Scientist: The target is a type II toxin-antitoxin system RelE/ParE family toxin from Candidatus Thioglobus.

Target sequence: MHFVFTNKANKQYSKLDSQTQIRIKDKLLLLKQDESLLKKNLKSVVNLLPATHRIRVGSYRLLLSEDNNGFIILKVAHRSQVYQ

Starting minibinder: MRKKIMKAAEKVAKDDSPEGREELRKELKKIPKDPKLEKMANNLIKIVENEDDGEDIHVYIEFILDQYEEAQQ

Computed backbone of the complex, before any changes:
């Protein structure tokens, strides 16, 4: 199974500080290796097509589309941006 | 239209209250009654009505607004 970023999501990811990038990458690697943990971290979302699921990494949210072989990451965003 | 919607959504994300959600719904109802916008407006309203976690609402609204704007290009 795989996690793949769209060009837009990759641009959003690349703007994050390196520590946040590492946290996101490490969580995705862990979820890729552990299906039970993946199921626990995925939340299905409705009325958000093409996004089908959301994952939380600290204060960040990943919106994803499920495909046959994994997930496509469509958006990387902070849950709230009070001081940015 | 986008600016006011996102401002209201951020208030809900920061401090989720019935009053904040009502303000957001009012901004969404101001979306022009244009057949091209009807699906977007309906999806946005459903998100506010159905998403219990206010911290996620602004992320979802931004996603939908961005998709609609990209489809207009």
């Amino acid at each position: 199974m795989h996690f793949v970023f769209t060009n837009k999501a990759n641009k959003q990811y690349s703007k994050l500080d390196s520590q946040t990038q590492i946290r996101i990458k490490d969580k995705l690697l862990l979820l890729k290796q552990d299906e039970s943990l993946l199921k626990k971290n995925l939340k299905s979302v409705v009325n958000l097509l093409p996004a089908t699921h959301r994952i939380r990494v600290g204060s960040y949210r990943l919106l994803l589309s499920e495909d046959n072989n994994g997930f496509i990451i469509l958006k990387v965003a902070h849950r709230s941006q009070v001081y940015q | 239209m986008r600016k006011k919607i996102m401002k209201a959504a951020e208030k809900v994300a920061k401090d989720d209250s019935p009053e904040g959600r009502e303000e957001l719904r009012k901004e969404l109802k101001k979306i022009p009654k244009d057949p091209k916008l009807e699906k977007m407006a309906n999806n946005l309203i459903k998100i506010v009505e159905n998403e219990d976690d206010g911290e996620d609402i602004h992320v979802y609204i931004e996603f939908i607004l961005d998709q609609y704007e990209e489809a207009q290009q």

Colleague: All structures and binding effects here come from computation rather than measurement.

Scientist: What does Lys14Arg/Phe63Gln do to the binder?

Colleague: It is predicted to bind far more weakly, with no reliable pose. Binder Lys14, in helix 1, originally rests against target Val82, while Phe63, in helix 4, nestles among target Leu48, Pro50, Ala51, Leu63, Leu74 and Lys75. Polar glutamine probably suits that largely hydrophobic patch poorly, though either mutation could contribute.

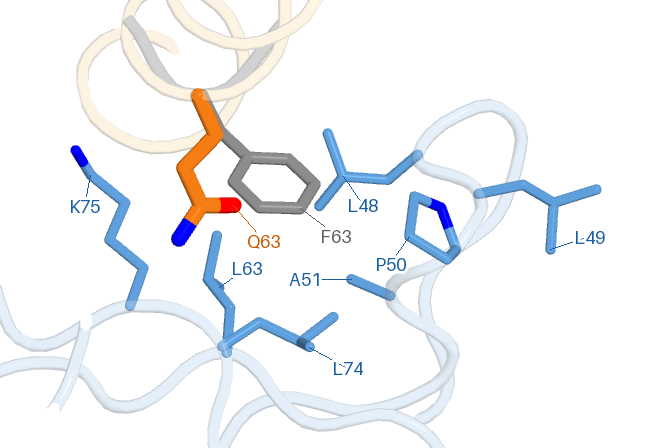
Phe63Gln overlaid on the earlier pose, with the old side chain gray, the new one orange, and target residues including Leu48 and Leu63 blue. The close-ups each come from a single predicted structure, whose polar contacts are dashed; the discussion ignores those that don't recur across predictions.

Scientist: How about Glu51Met/Glu62Gln, again from the starting design?

Colleague: That pair underperforms badly in silico. It removes salt bridges from the binder's loop residue Glu51 to target Lys43 and from Glu62, in helix 4, to target Lys75. Less negative charge may be a handicap on this basic surface, but no dependable complex emerges to show which loss matters.

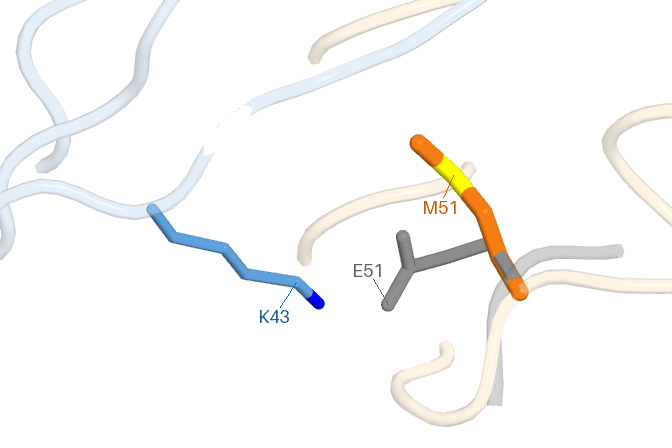
Glu51Met superimposed on the earlier pose beside target Lys43.

Scientist: And Asn43Ser/Ala71Leu?

Colleague: It is predicted to be harmless but no better, so the starting design remains the current lead. Binder Asn43, in helix 3, only grazes target Asn47, and serine makes no lasting contact. Position 71 stays off the target either way, so there seems little to lose.

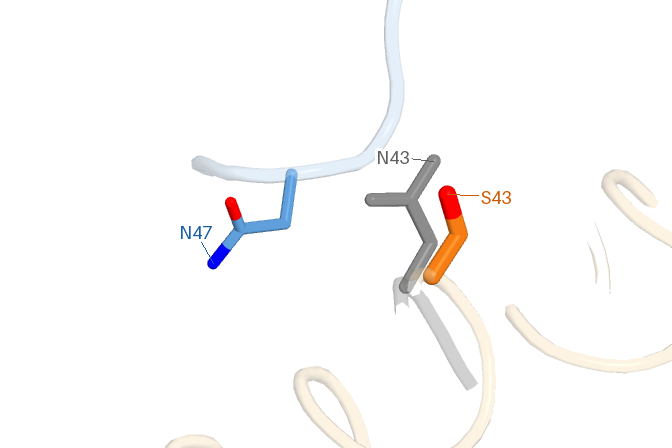
Asn43Ser with target Asn47.

Scientist: What happens with Asn43His/Gln67Met?

Colleague: Predicted binding is about the same, and neither is kept. Binder His43 gains a hydrogen bond to the backbone of target Asn47, while Met67 only brushes target Leu49 and Pro50, where glutamine packed against Pro50. The changes may cancel, or both may be minor.

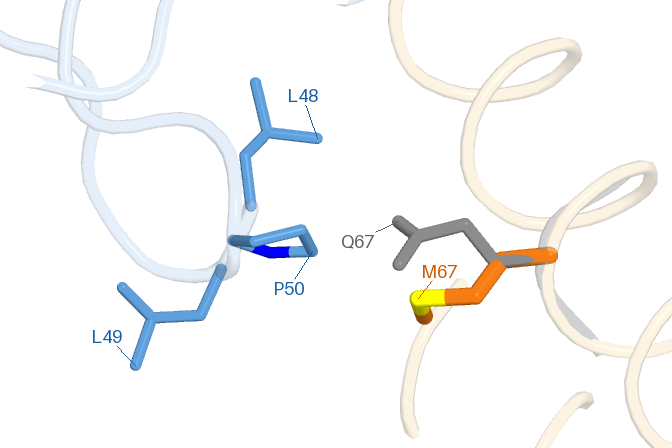
Gln67Met near target Leu48, Leu49 and Pro50.

Scientist: How does Glu62Lys/Ile64Trp fare?

Colleague: It is expected to be a much weaker binder, and its placement is uncertain. Binder Lys62 would put a positive charge beside target Lys75, replacing attraction with repulsion. Binder Ile64 lies against target Leu48, where tryptophan may be too bulky.

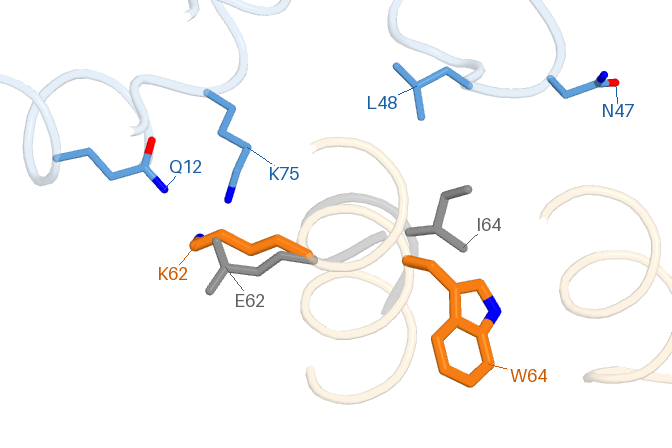
Glu62Lys/Ile64Trp laid over the earlier pose, with target Leu48 and Lys75.

Scientist: What about Asp53Asn/Glu70Arg?

Colleague: By the score it is far inferior, with no convincing bound arrangement. Binder Asp53, in the loop, normally pairs with target Arg56, and Glu70, late in helix 4, with target Lys8. Neutralizing one acid and reversing the other's charge probably spoils the electrostatic match.

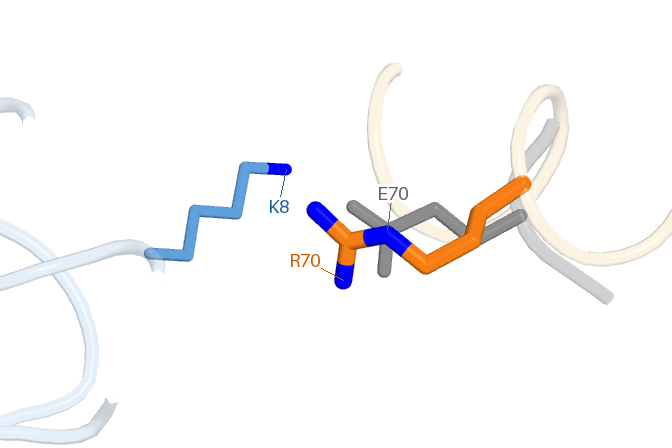
Glu70Arg on the earlier pose, beside target Lys8.

Scientist: And Asp53Tyr/Asp56Gln?

Colleague: These mutations are predicted to be very harmful, leaving no trustworthy pose. Besides removing the acid at 53, they replace binder Asp56, which bridges target Arg54, Arg56 and Arg61 from helix 4. Glutamine can hydrogen-bond but cannot offset that cluster's charge, a likely part of the problem.

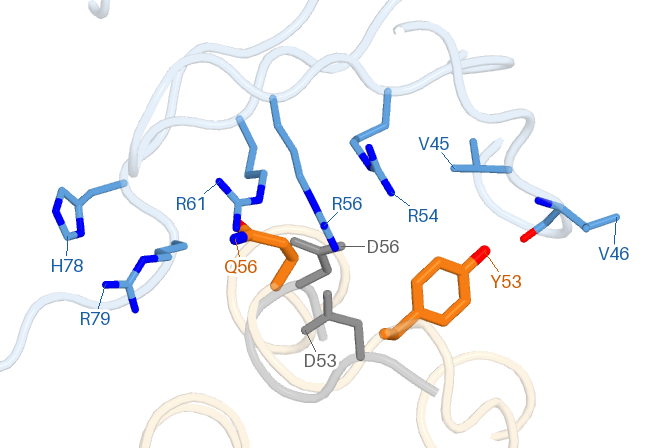
Asp53Tyr/Asp56Gln overlaid on the earlier pose, with target Arg54, Arg56 and Arg61.

Scientist: What comes of Ile45Lys/His58Tyr?

Colleague: It is predicted to bind more tightly and becomes the current lead. Binder His58, in helix 4, hydrogen-bonded to the backbone of target Arg79. Tyrosine instead lies along the target loop at Arg79, Ser80 and Gln81 and bonds to the Gln81 backbone. Its larger ring plausibly covers the loop better, though Lys45, off the interface in helix 3, may contribute. Binder Asp66 also gains a salt bridge to target Lys75.

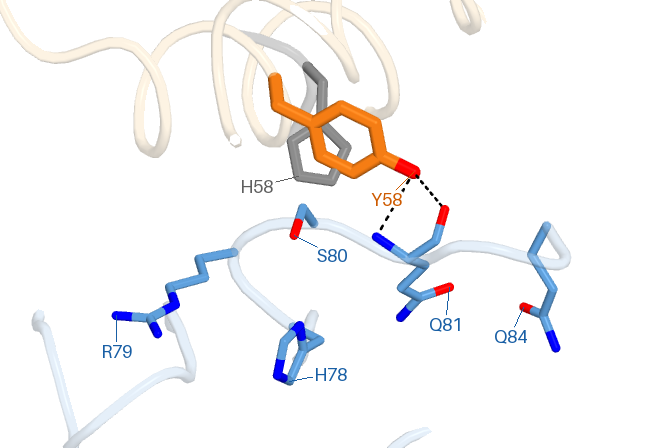
His58Tyr with target Arg79, Ser80 and Gln81.

Scientist: From there, what does Tyr58Leu/Tyr60Gln do?

Colleague: It underperforms the current lead in silico. Binder Leu58 merely skims target Arg79. Binder Tyr60 sat against target Val45, Leu48, Arg54 and Leu63, whereas glutamine keeps only Leu48. Giving up both aromatic rings probably sacrifices too much packing.

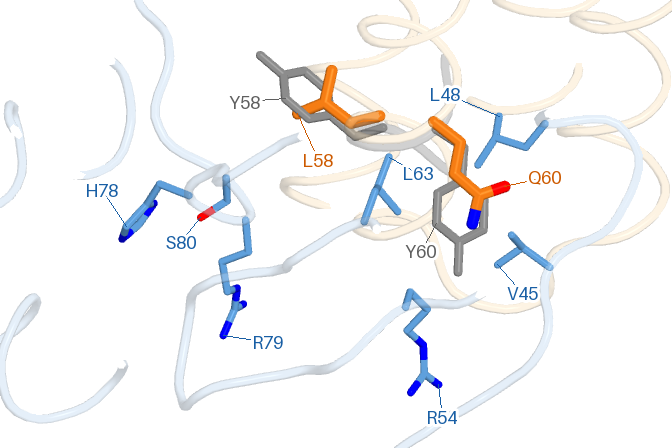
Tyr58Leu/Tyr60Gln among target Val45, Leu48, Arg54, Leu63 and Arg79.

Scientist: And Ala41Leu/Tyr58Ile?

Colleague: A weaker binder is expected. Binder position 41, in helix 3, has no stable target contact before or after, and Ile58 hardly reaches target Arg79 and Val82. A short, branched side chain seems a poor substitute for tyrosine's broad face, although Leu41 could also matter.

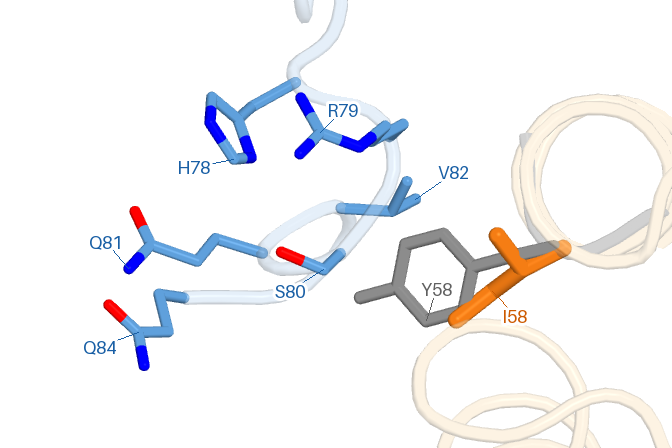
Tyr58Ile beside target Arg79, Ser80, Gln81 and Val82.

Scientist: How does the trial of Phe63Tyr/Gln67Asp turn out?

Colleague: The pair is predicted to be harmful. Binder Tyr63 keeps most of phenylalanine's neighbors but loses target Pro50, and Asp67 gives up glutamine's light touch on that same proline. An added hydroxyl and an added charge may both be unwelcome around this nonpolar patch.

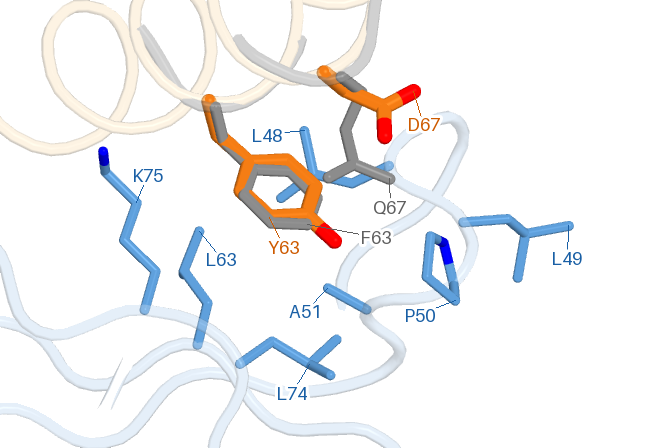
Phe63Tyr/Gln67Asp with target Leu48, Pro50, Leu63 and Leu74.

Scientist: What about Asn43Tyr/Val59Asp?

Colleague: It is predicted to bind much more weakly and cannot be placed reliably. In the current lead, binder Asn43 rests on target Asn47, and Val59, in helix 4, tucks among target Arg61, Leu63, Lys75, Ala77 and Arg79. Despite those positive neighbors, burying aspartate probably costs too much in lost hydration. The bulkier Tyr43 may share the blame.

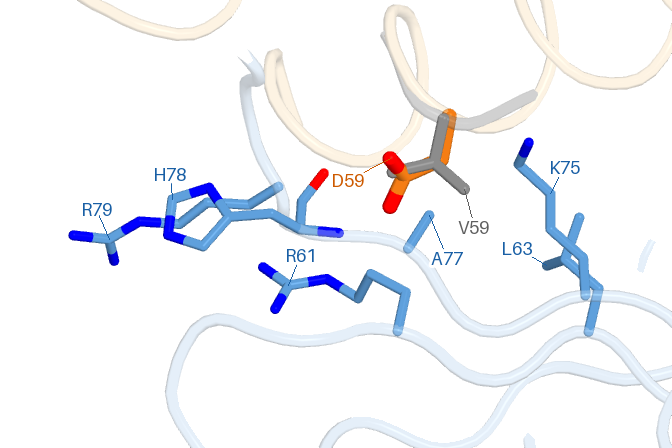
Val59Asp superimposed on the earlier pose, with target Arg61, Leu63, Lys75 and Ala77.

Scientist: And Glu55Gln/Glu70Tyr?

Colleague: That variant is inferior by the score. Binder Glu55, in helix 4, formed salt bridges with target Arg61 and Arg79; glutamine offers only a hydrogen bond to the former and packing on the latter. Binder Tyr70 loses hold of target Lys8. Neutral replacements apparently do not make up for the ion pairs.

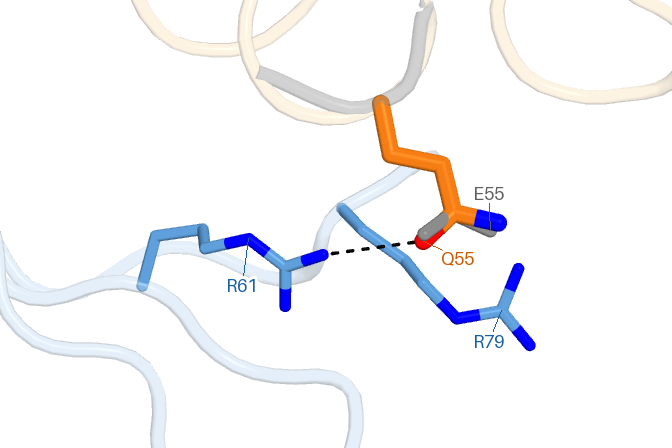
Glu55Gln with target Arg61 and Arg79.

Scientist: What is the effect of Gly20Asn/Asp52Pro?

Colleague: It outperforms the current lead in silico, and both mutations carry forward. Neither binder position, 20 in helix 2 or 52 in the loop, steadily touches the target before or after. However, binder Asp53 gains a salt bridge to target Lys43, binder Ala13 a backbone hydrogen bond to target Arg79, and binder Lys14 packing against target Ser80. Proline might stiffen the loop in a useful shape, but its role is not isolated.

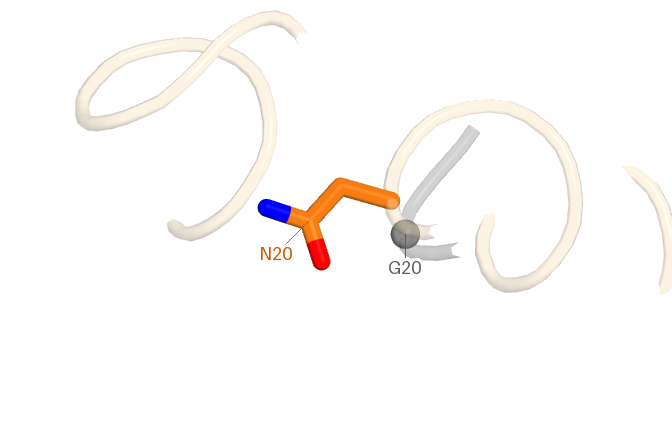
Gly20Asn, with no target residue close enough to draw.

Scientist: How about Lys30Arg/Glu62Met?

Colleague: The score is essentially unchanged, so the current lead stays. Binder position 30, in helix 2, remains off the interface. Binder Met62 still lies against target Lys75 but cannot form glutamate's salt bridge. That bridge appears dispensable here, perhaps because binder Asp66 also pairs with this lysine.

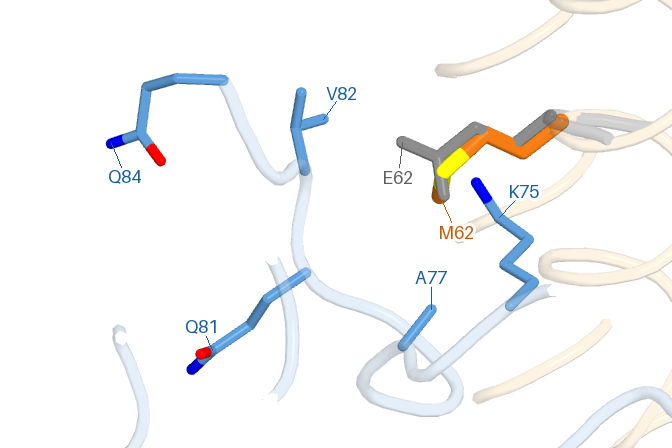
Glu62Met near target Lys75, Ala77 and Val82.

Scientist: And Lys39Asp/Tyr58His?

Colleague: This is expected to be a far weaker binder. The restored histidine only grazes target His78 and Arg79, losing tyrosine's packing along the loop, and binder Ala13 and Lys14 lose their new contacts there. That again suggests tyrosine's value, although the charge reversal at binder position 39 could disturb helix 3 without touching the target.

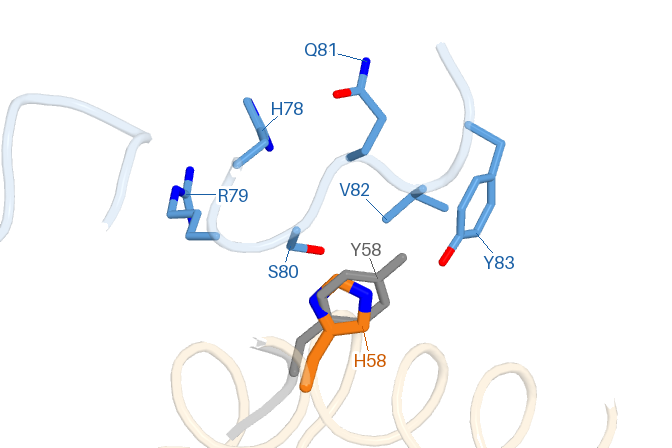
Tyr58His beside target His78, Arg79, Ser80 and Gln81.

Scientist: What does Lys4Glu/Tyr68Trp do?

Colleague: It is predicted to be helpful and becomes the current lead. Neither binder position, 4 in helix 1 or 68 in helix 4, makes a lasting target contact in either form. Binder Glu55 now packs against target Arg56, but the contacts do not really explain the gain.

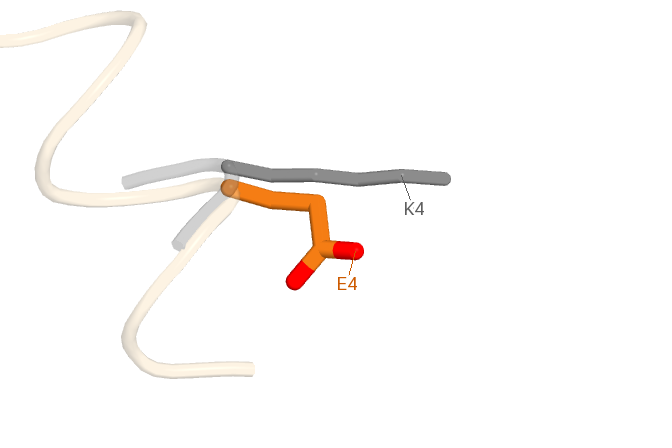
Lys4Glu, with no target residue near enough to show.

Scientist: What happens with Asp53Lys/Glu70Asp?

Colleague: In silico, it underperforms by a wide margin. Binder Asp53 paired with target Lys43 and Arg56; lysine loses both bridges and brings a positive charge close to that arginine. Binder Asp70 keeps the bridge to target Lys8 but loses glutamate's packing. Repulsion at 53 seems the likelier cause, though the shorter acid may add to it.

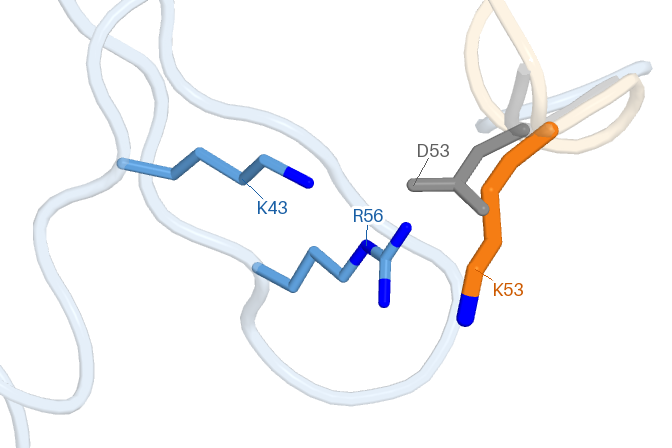
Asp53Lys with target Lys43 and Arg56.

Scientist: And Gln67Asn/Glu70Ile?

Colleague: Much weaker binding is predicted. Binder position 67 brushes target Pro50 with either amide, but Ile70 loses both the salt bridge and the packing with target Lys8. Binder Glu55 also stops packing against target Arg56. Losing the acid at 70 is the most plausible explanation.

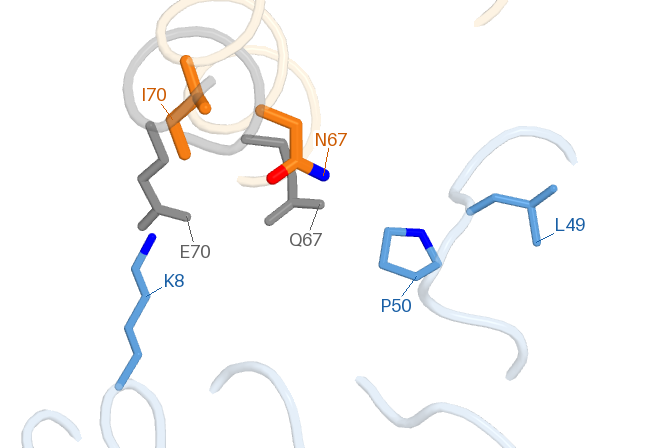
Gln67Asn/Glu70Ile with target Lys8, Leu49 and Pro50.

Scientist: Which design is best overall?

Colleague: The one carrying Lys4Glu/Gly20Asn/Ile45Lys/Asp52Pro/His58Tyr/Tyr68Trp. It is far superior to the start by the score, and its interface is predicted with confidence.

Final sequence: MRKEIMKAAEKVAKDDSPENREELRKELKKIPKDPKLEKMANNLKKIVENEPDGEDIYVYIEFILDQWEEAQQ

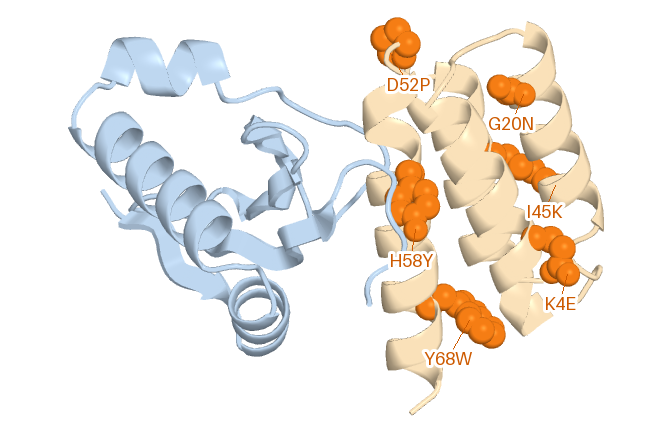
The final complex, with the target pale blue, the binder pale orange, and side chains that differ from the start as orange spheres.

Scientist: So what does this target want from a binder?

Colleague: The predictions favor a hydrophobic face on helix 4 bordered by acids, though mutations came in pairs, so individual roles are inferred. On the binder, that means a small nonpolar Val59, aromatic Tyr60 and Phe63, and Ile64 over the patch around target Leu48 and Leu63, plus Tyr58 along the target loop from Arg79 to Val82.

They also favor acids at binder positions 51, 53, 55 and 56, facing target Lys43, Arg54, Arg56 and Arg61, and glutamate at 70 to reach target Lys8. Binder positions 43, 62 and 67 tolerate some substitutions, and changes off the interface can help. The things to avoid are neutralizing or reversing the main acids, shrinking the rings at 58 and 60, and putting polar or charged groups at 59 and 63.